# Reading a minibinder interface, swap by swap

The starting design is an 85-residue minibinder that lays its first strand and third helix against a Burkholderiales protein containing a regulator of ribonuclease activity B domain.

Target sequence: MRKIIVAMAVLFLSTAYADRDALVIQALIANGSDTSKVHEIDFFLDFENLTQANVVAESMESQGFSVKVFENEDQTATIEAKKSLIPTLDNIHRISSYLDKLTTKHGGSYDGWGTEIVE

Starting design: QSIKERFDRIGGIEIRYLMPKGGGGVAYIPVPVEPNADLEEALEEIRDFIFEQFKDELSEREIEKIVRRVENRVEEEVEKARRAQ

The binder's first strand pairs with the target's backbone at Thr115 and Ile117, while its third helix faces a largely charged sheet. All structures and effects on binding here are computed, not measured. Each mutant is built on the best design so far, the incumbent, and compared with it.

## Arg69 to Glu

With Arg69 to Glu, the binder is predicted to hold the target far more loosely than the incumbent does. Arg69, on the third helix, lies against the target's Phe44 and forms a salt bridge with its Asp111. Glutamate is shorter and brings negative charge toward that aspartate, which plausibly explains why no reliable bound structure emerges. Arg69 stays.

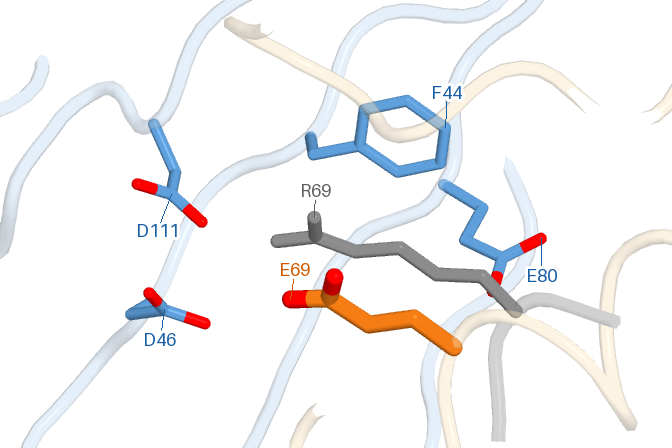
Arg69 to Glu, overlaid on the earlier pose near target Phe44 and Asp111, with the old side chain gray, the new one orange and target residues blue. Each close-up shows one of several predicted models, with close polar atoms joined by dashes; only those that persist from model to model count as bonds in the text.

## Lys65 to Asp

Lys65 to Asp is expected to weaken binding greatly. One helical turn from Arg69, this lysine pairs with the target's Asp46. Aspartate would turn that attraction into repulsion, a likely reason the mutant cannot be placed on the target with confidence. Lys65 stays.

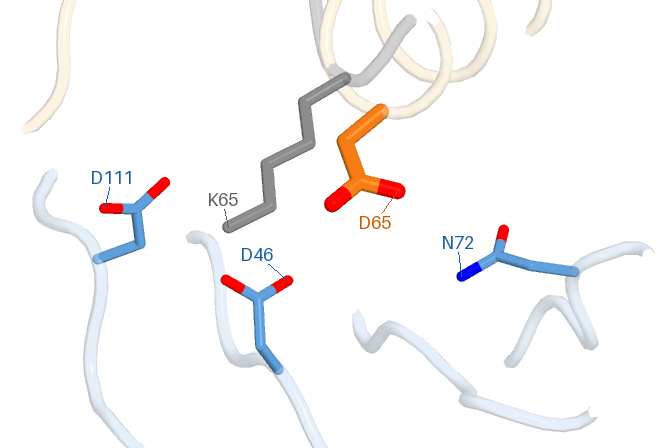
Lys65 to Asp, overlaid on the earlier pose near target Asp46 and Asp111.

## Pro32 to Met

What Pro32 to Met does to predicted binding is improve it greatly. The proline, on the second strand, has no consistent target contact. Methionine only grazes the target's Ile4 and Ile5, but the binder's pose shifts.

Such light contact hardly explains the gain. Proline restricts the backbone and lacks an amide hydrogen, so removing it may let the strand settle differently. This mutant becomes the incumbent.

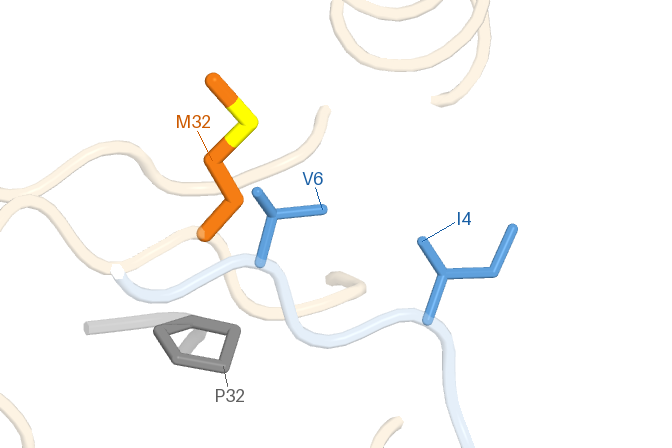
Pro32 to Met, with target Ile4 and Val6.

## Leu18 to Ile

Leu18 to Ile yields a binder predicted to be tighter than the incumbent. On the first strand, leucine rests against the target's Ala27, Leu28 and Ile117 and makes a backbone hydrogen bond with Thr115. Isoleucine keeps all this and also reaches the target's Asn31. Branching near the backbone suits strands, and may fit this mostly hydrophobic patch better. The swap is carried forward.

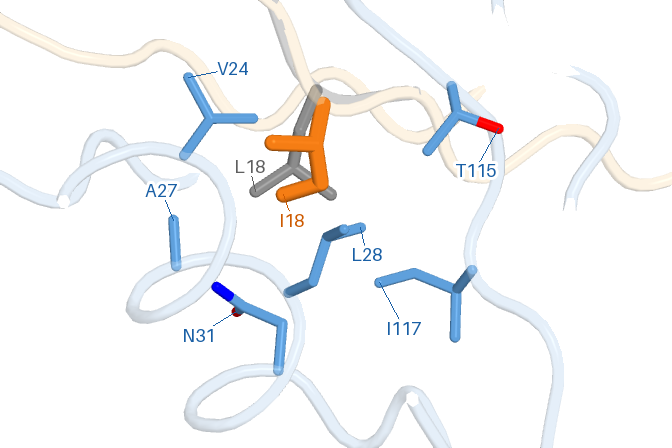
Leu18 to Ile, with target Ala27, Leu28, Asn31, Thr115 and Ile117.

## Pro20 to His and Glu76 to Asp

Together, Pro20 to His and Glu76 to Asp are expected to leave binding about the same. The first-strand proline sits against the target's Phe44 and Gly112. Histidine gives up Phe44, contacts target Arg20, Val24, Gly112 and Trp113, and hydrogen bonds to the backbone of Arg20 and Trp113.

On the third helix, Asp76 keeps the salt bridges to target Lys68 and Lys82 while withdrawing from acidic Glu40 and Asp42. Elsewhere, binder Val26 loses target Ala27. Gains and losses may cancel, and neither swap is kept.

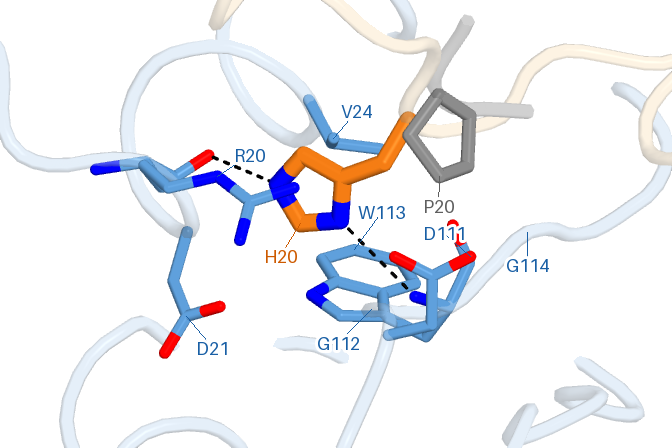
Pro20 to His, with target Arg20, Val24, Gly112 and Trp113.

## Met19 to Leu and Tyr28 to Val

The mutant with Met19 to Leu and Tyr28 to Val improves predicted binding. On the first strand, methionine brushes the target's Trp113 and Gly114, and leucine adds a light touch on Phe44. On the second, valine lies against target Asn31 as tyrosine did. Binder Arg16 also gains a hydrogen bond to Asn31's backbone.

The smaller, strand-friendly valine may help the sheet settle, but neither swap can be credited alone. Both join the incumbent.

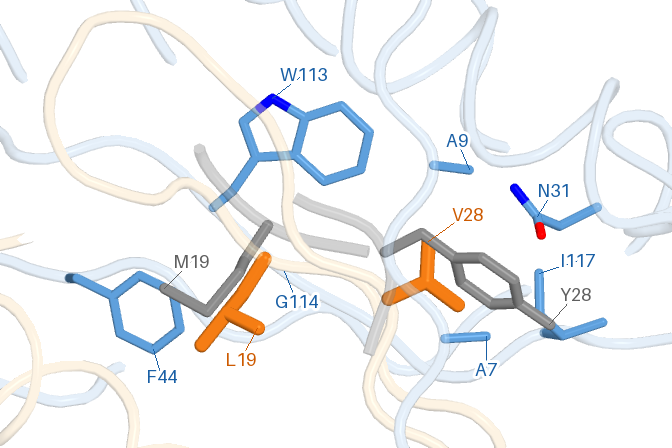
Met19 to Leu and Tyr28 to Val, with target Asn31, Phe44, Trp113 and Gly114.

## Ile18 to His and Arg69 to Val

Combining Ile18 to His with Arg69 to Val gives a far looser binder in the prediction, with no dependable pose. Histidine puts a polar ring where isoleucine fitted among the target's Ala27, Leu28, Asn31 and Ile117. Valine lacks arginine's charge for target Asp111 and its reach toward Phe44. Either or both could be responsible, and the incumbent stands.

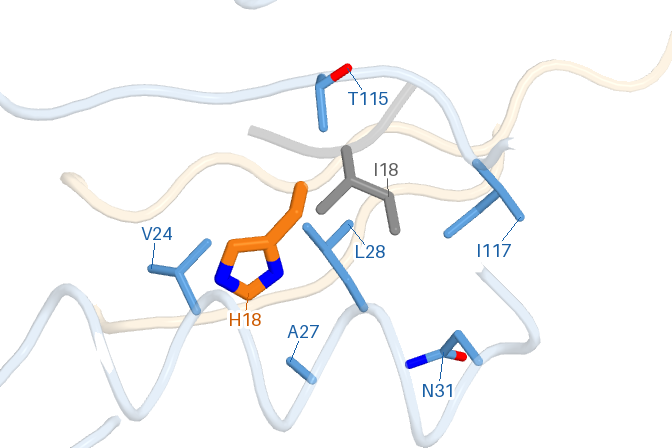
Ile18 to His, with target Ala27, Leu28, Asn31 and Ile117.

## Phe49 to Tyr

Phe49 to Tyr should leave binding essentially unchanged, by prediction. The second-helix phenylalanine has no regular target partner. Tyrosine, with its added hydroxyl, touches the target's Ala7 and hydrogen bonds to its backbone. Binder Met32 and Glu34 also meet target Lys3, and binder Glu41 pairs with Arg2.

These partners lie in the target's N-terminal loop, which may be too mobile to reward extra contacts. Phe49 stays.

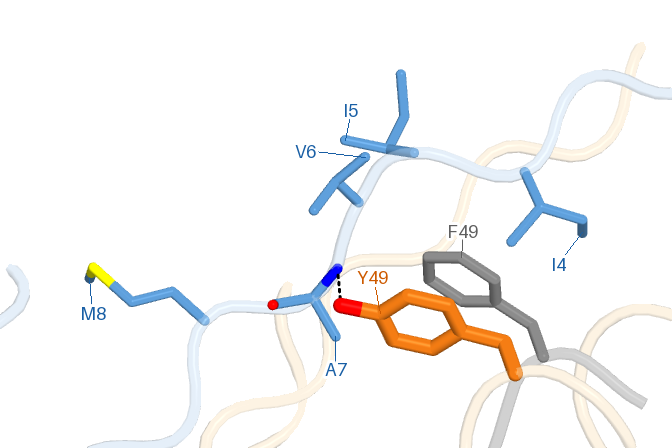
Phe49 to Tyr, with target Ile4 through Met8.

## Arg69 to Glu on the current incumbent

On this background, Arg69 to Glu sharply reduces predicted binding. The arginine still packs against target Phe44 and pairs with Asp111, and glutamate again leaves no trustworthy pose. The swaps accepted elsewhere apparently cannot make up for reversing this charge, so Arg69 remains.

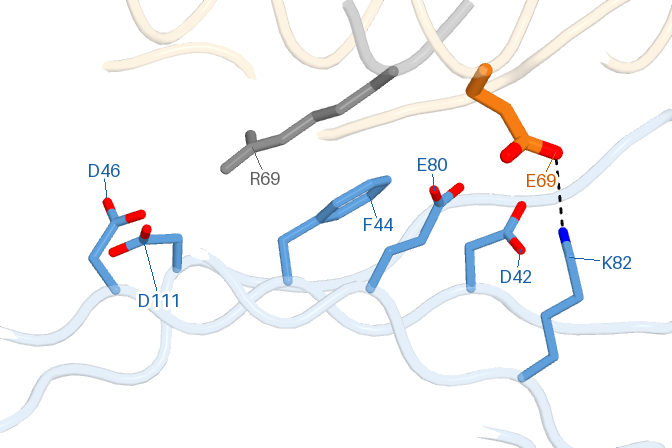
Arg69 to Glu, with target Phe44, Asp46 and Asp111.

## Glu77 to Asp

With Glu77 to Asp, the binder is predicted to be about as tight as the incumbent. This third-helix glutamate sits near the target's like-charged Glu40 and Glu116, touching the latter. The shorter aspartate loses that touch but remains near both acids, so the electrostatics probably change little. Glu77 stays.

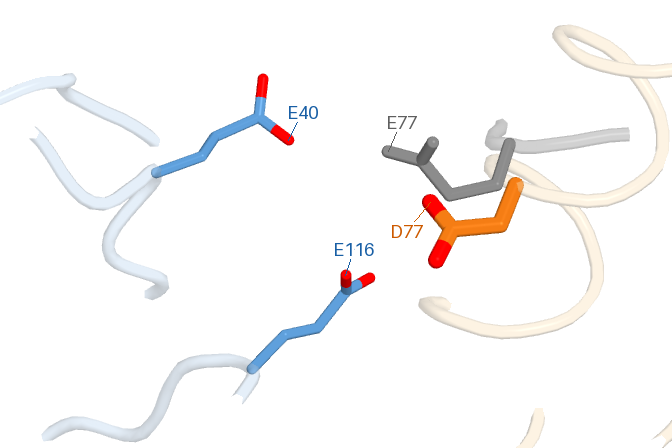
Glu77 to Asp, with target Glu40 and Glu116.

## Glu45 to Gln

Glu45 to Gln is expected to make no real difference to binding. On the second helix, glutamate only skims the target's Lys3, and neutral glutamine has no lasting contact. There seems to be little here to lose, and the incumbent is unchanged.

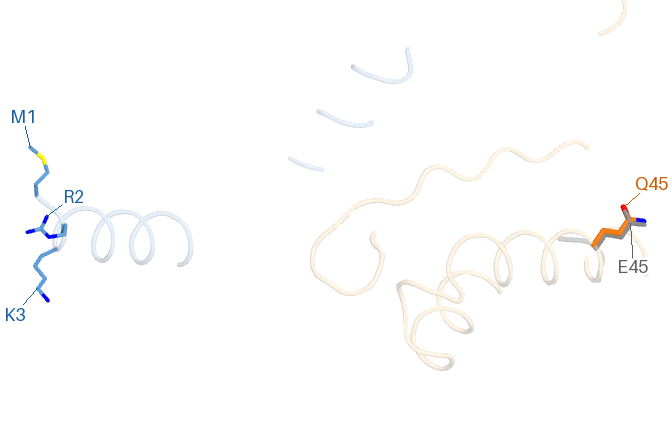
Glu45 to Gln, with target Met1, Arg2 and Lys3.

## Glu76 to Gln

What Glu76 to Gln does to predicted binding is essentially nothing. Glutamate pairs with the target's Lys68 and Lys82 but sits near its Glu40 and Asp42. Glutamine trades the salt bridges for hydrogen bonds to Glu40 and Lys82, and packs against that lysine. Binder Glu45 also picks up target Ile4.

On this mixed-charge patch, losing attraction and repulsion together may be an even exchange. Glu76 stays.

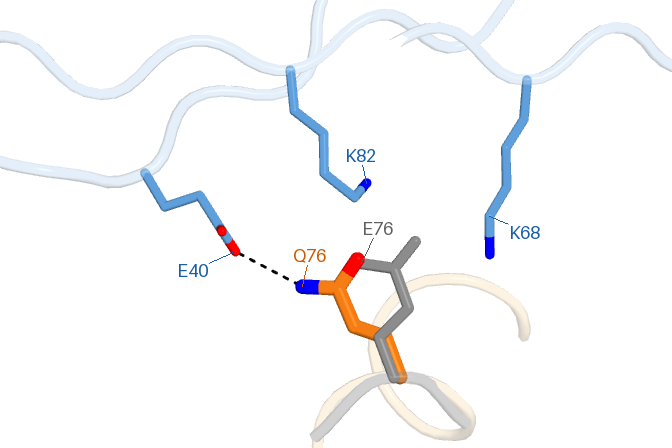
Glu76 to Gln, with target Glu40, Lys68 and Lys82.

## Met32 to Leu

Met32 to Leu produces a binder modelled as roughly equal to the incumbent. Both side chains just graze the target's Ile4. This fits the idea that the earlier gain came from removing proline, although a general preference for larger hydrophobic residues remains possible. Met32 stays.

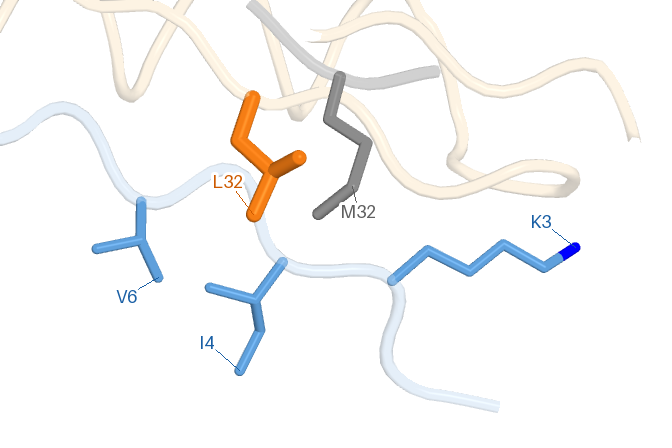
Met32 to Leu, with target Lys3, Ile4 and Val6.

## Lys21 to Asn and Lys65 to Met

Lys21 to Asn with Lys65 to Met is expected to weaken binding. First-strand Lys21 has no stable target contact in the incumbent, and asparagine merely brushes target Leu11. Lys65 now pairs with target Asp46 and Asp111, whereas uncharged methionine finds no steady partner.

New packing of binder Pro20, Met32 and Glu45 against target Trp113, Ile4 and Lys3, respectively, does not compensate. The lost salt bridges are the likelier cause, though the swaps are not separated. Neither is kept.

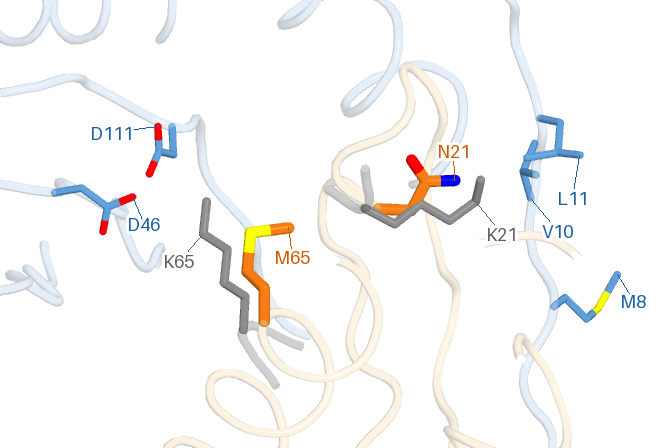
Lys21 to Asn and Lys65 to Met, with target Leu11, Asp46 and Asp111.

## Glu76 to Asp

Alone, Glu76 to Asp has almost no effect on predicted binding. Aspartate retains the salt bridges to target Lys68 and Lys82 and draws back from Glu40 and Asp42, while binder Arg73 gains packing against Glu40. The easing of repulsion seems too small to matter. Glu76 remains.

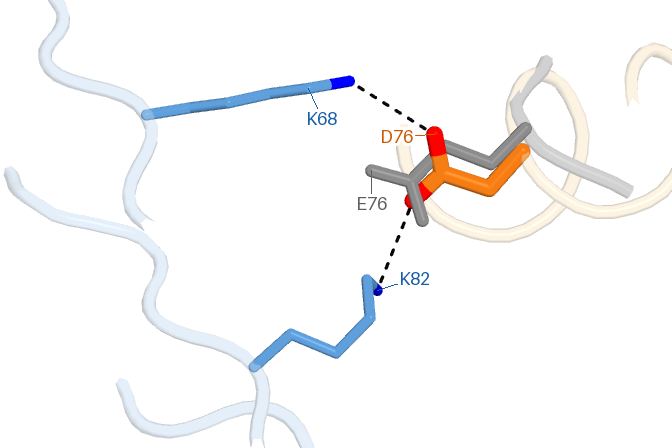
Glu76 to Asp, with target Lys68 and Lys82.

## Gly25 to Met

With Gly25 to Met, the binder is predicted to be looser than the incumbent. The second-strand glycine has no persistent target contact, and methionine only skirts the target's Val10 and Leu11. These contacts do not explain the loss. Gly25 ends a run of glycines, so the turn into this strand may need its backbone freedom. It stays.

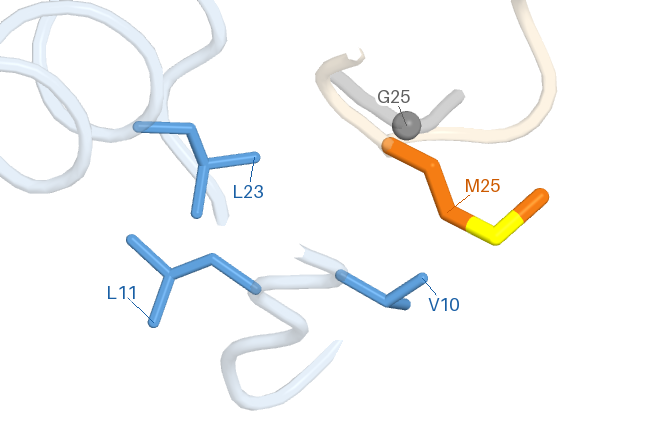
Gly25 to Met, with target Val10, Leu11 and Leu23.

## Arg16 to Gln and Glu34 to Met

Arg16 to Gln with Glu34 to Met is expected to leave binding about level. On the first strand, glutamine keeps the packing and backbone hydrogen bond with target Ile117, but loses arginine's salt bridge to Glu119 and hydrogen bond to Asn31's backbone.

In a binder loop, Glu34 only flicks past target Arg2, while methionine settles against Met1 and Lys3. The changes may offset each other, or each may matter little. Neither is kept.

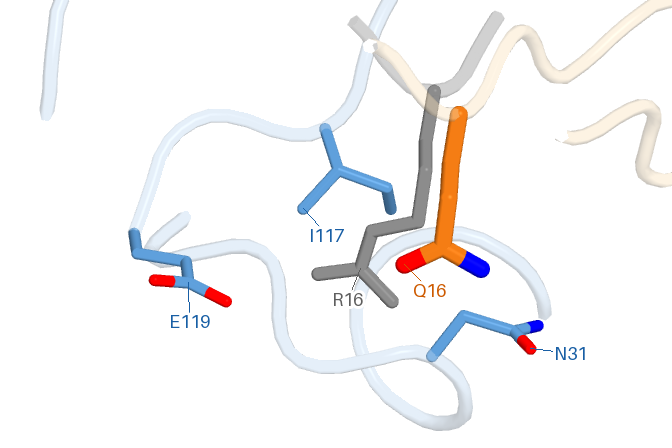
Arg16 to Gln, with target Asn31, Ile117 and Glu119.

## The overall best design

The best design carries Pro32 to Met, Leu18 to Ile, Met19 to Leu and Tyr28 to Val. It is predicted to bind far better than the start, with a confidently modelled interface.

Final design: QSIKERFDRIGGIEIRYILPKGGGGVAVIPVMVEPNADLEEALEEIRDFIFEQFKDELSEREIEKIVRRVENRVEEEVEKARRAQ

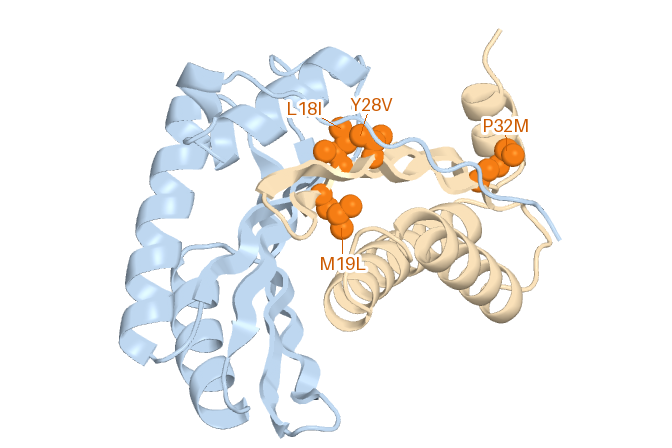
The whole final complex, with the target pale blue, the binder pale orange and side chains that differ from the start as orange spheres.

## What this target wants

The predictions favor a binder strand, positions 16 to 18, paired with the target's backbone at Thr115 and Ile117. Position 18 suits a branched hydrophobic residue, isoleucine over leucine, against target Ala27, Leu28, Asn31 and Ile117. Binder Tyr17, Val26, Asn72, Arg73 and Lys80 also make contacts, but are never varied.

On the third helix, the predictions favor long, positive side chains: Lys65 for target Asp46 and Asp111, and Arg69 for Asp111 and Phe44. Position 76 accepts Glu, Asp or Gln, and position 77 either acid. In the sheet, they favor Met or Leu at 32, Gly at 25, and Leu19 with Val28 as a pair.

They argue against acids at 65 or 69, proline at 32 and methionine at 25. Uncharged residues at 65 or 69 and histidine at 18 are suspect, though tested only alongside other swaps. Extra contacts with the target's N-terminal loop do not reliably improve predicted binding.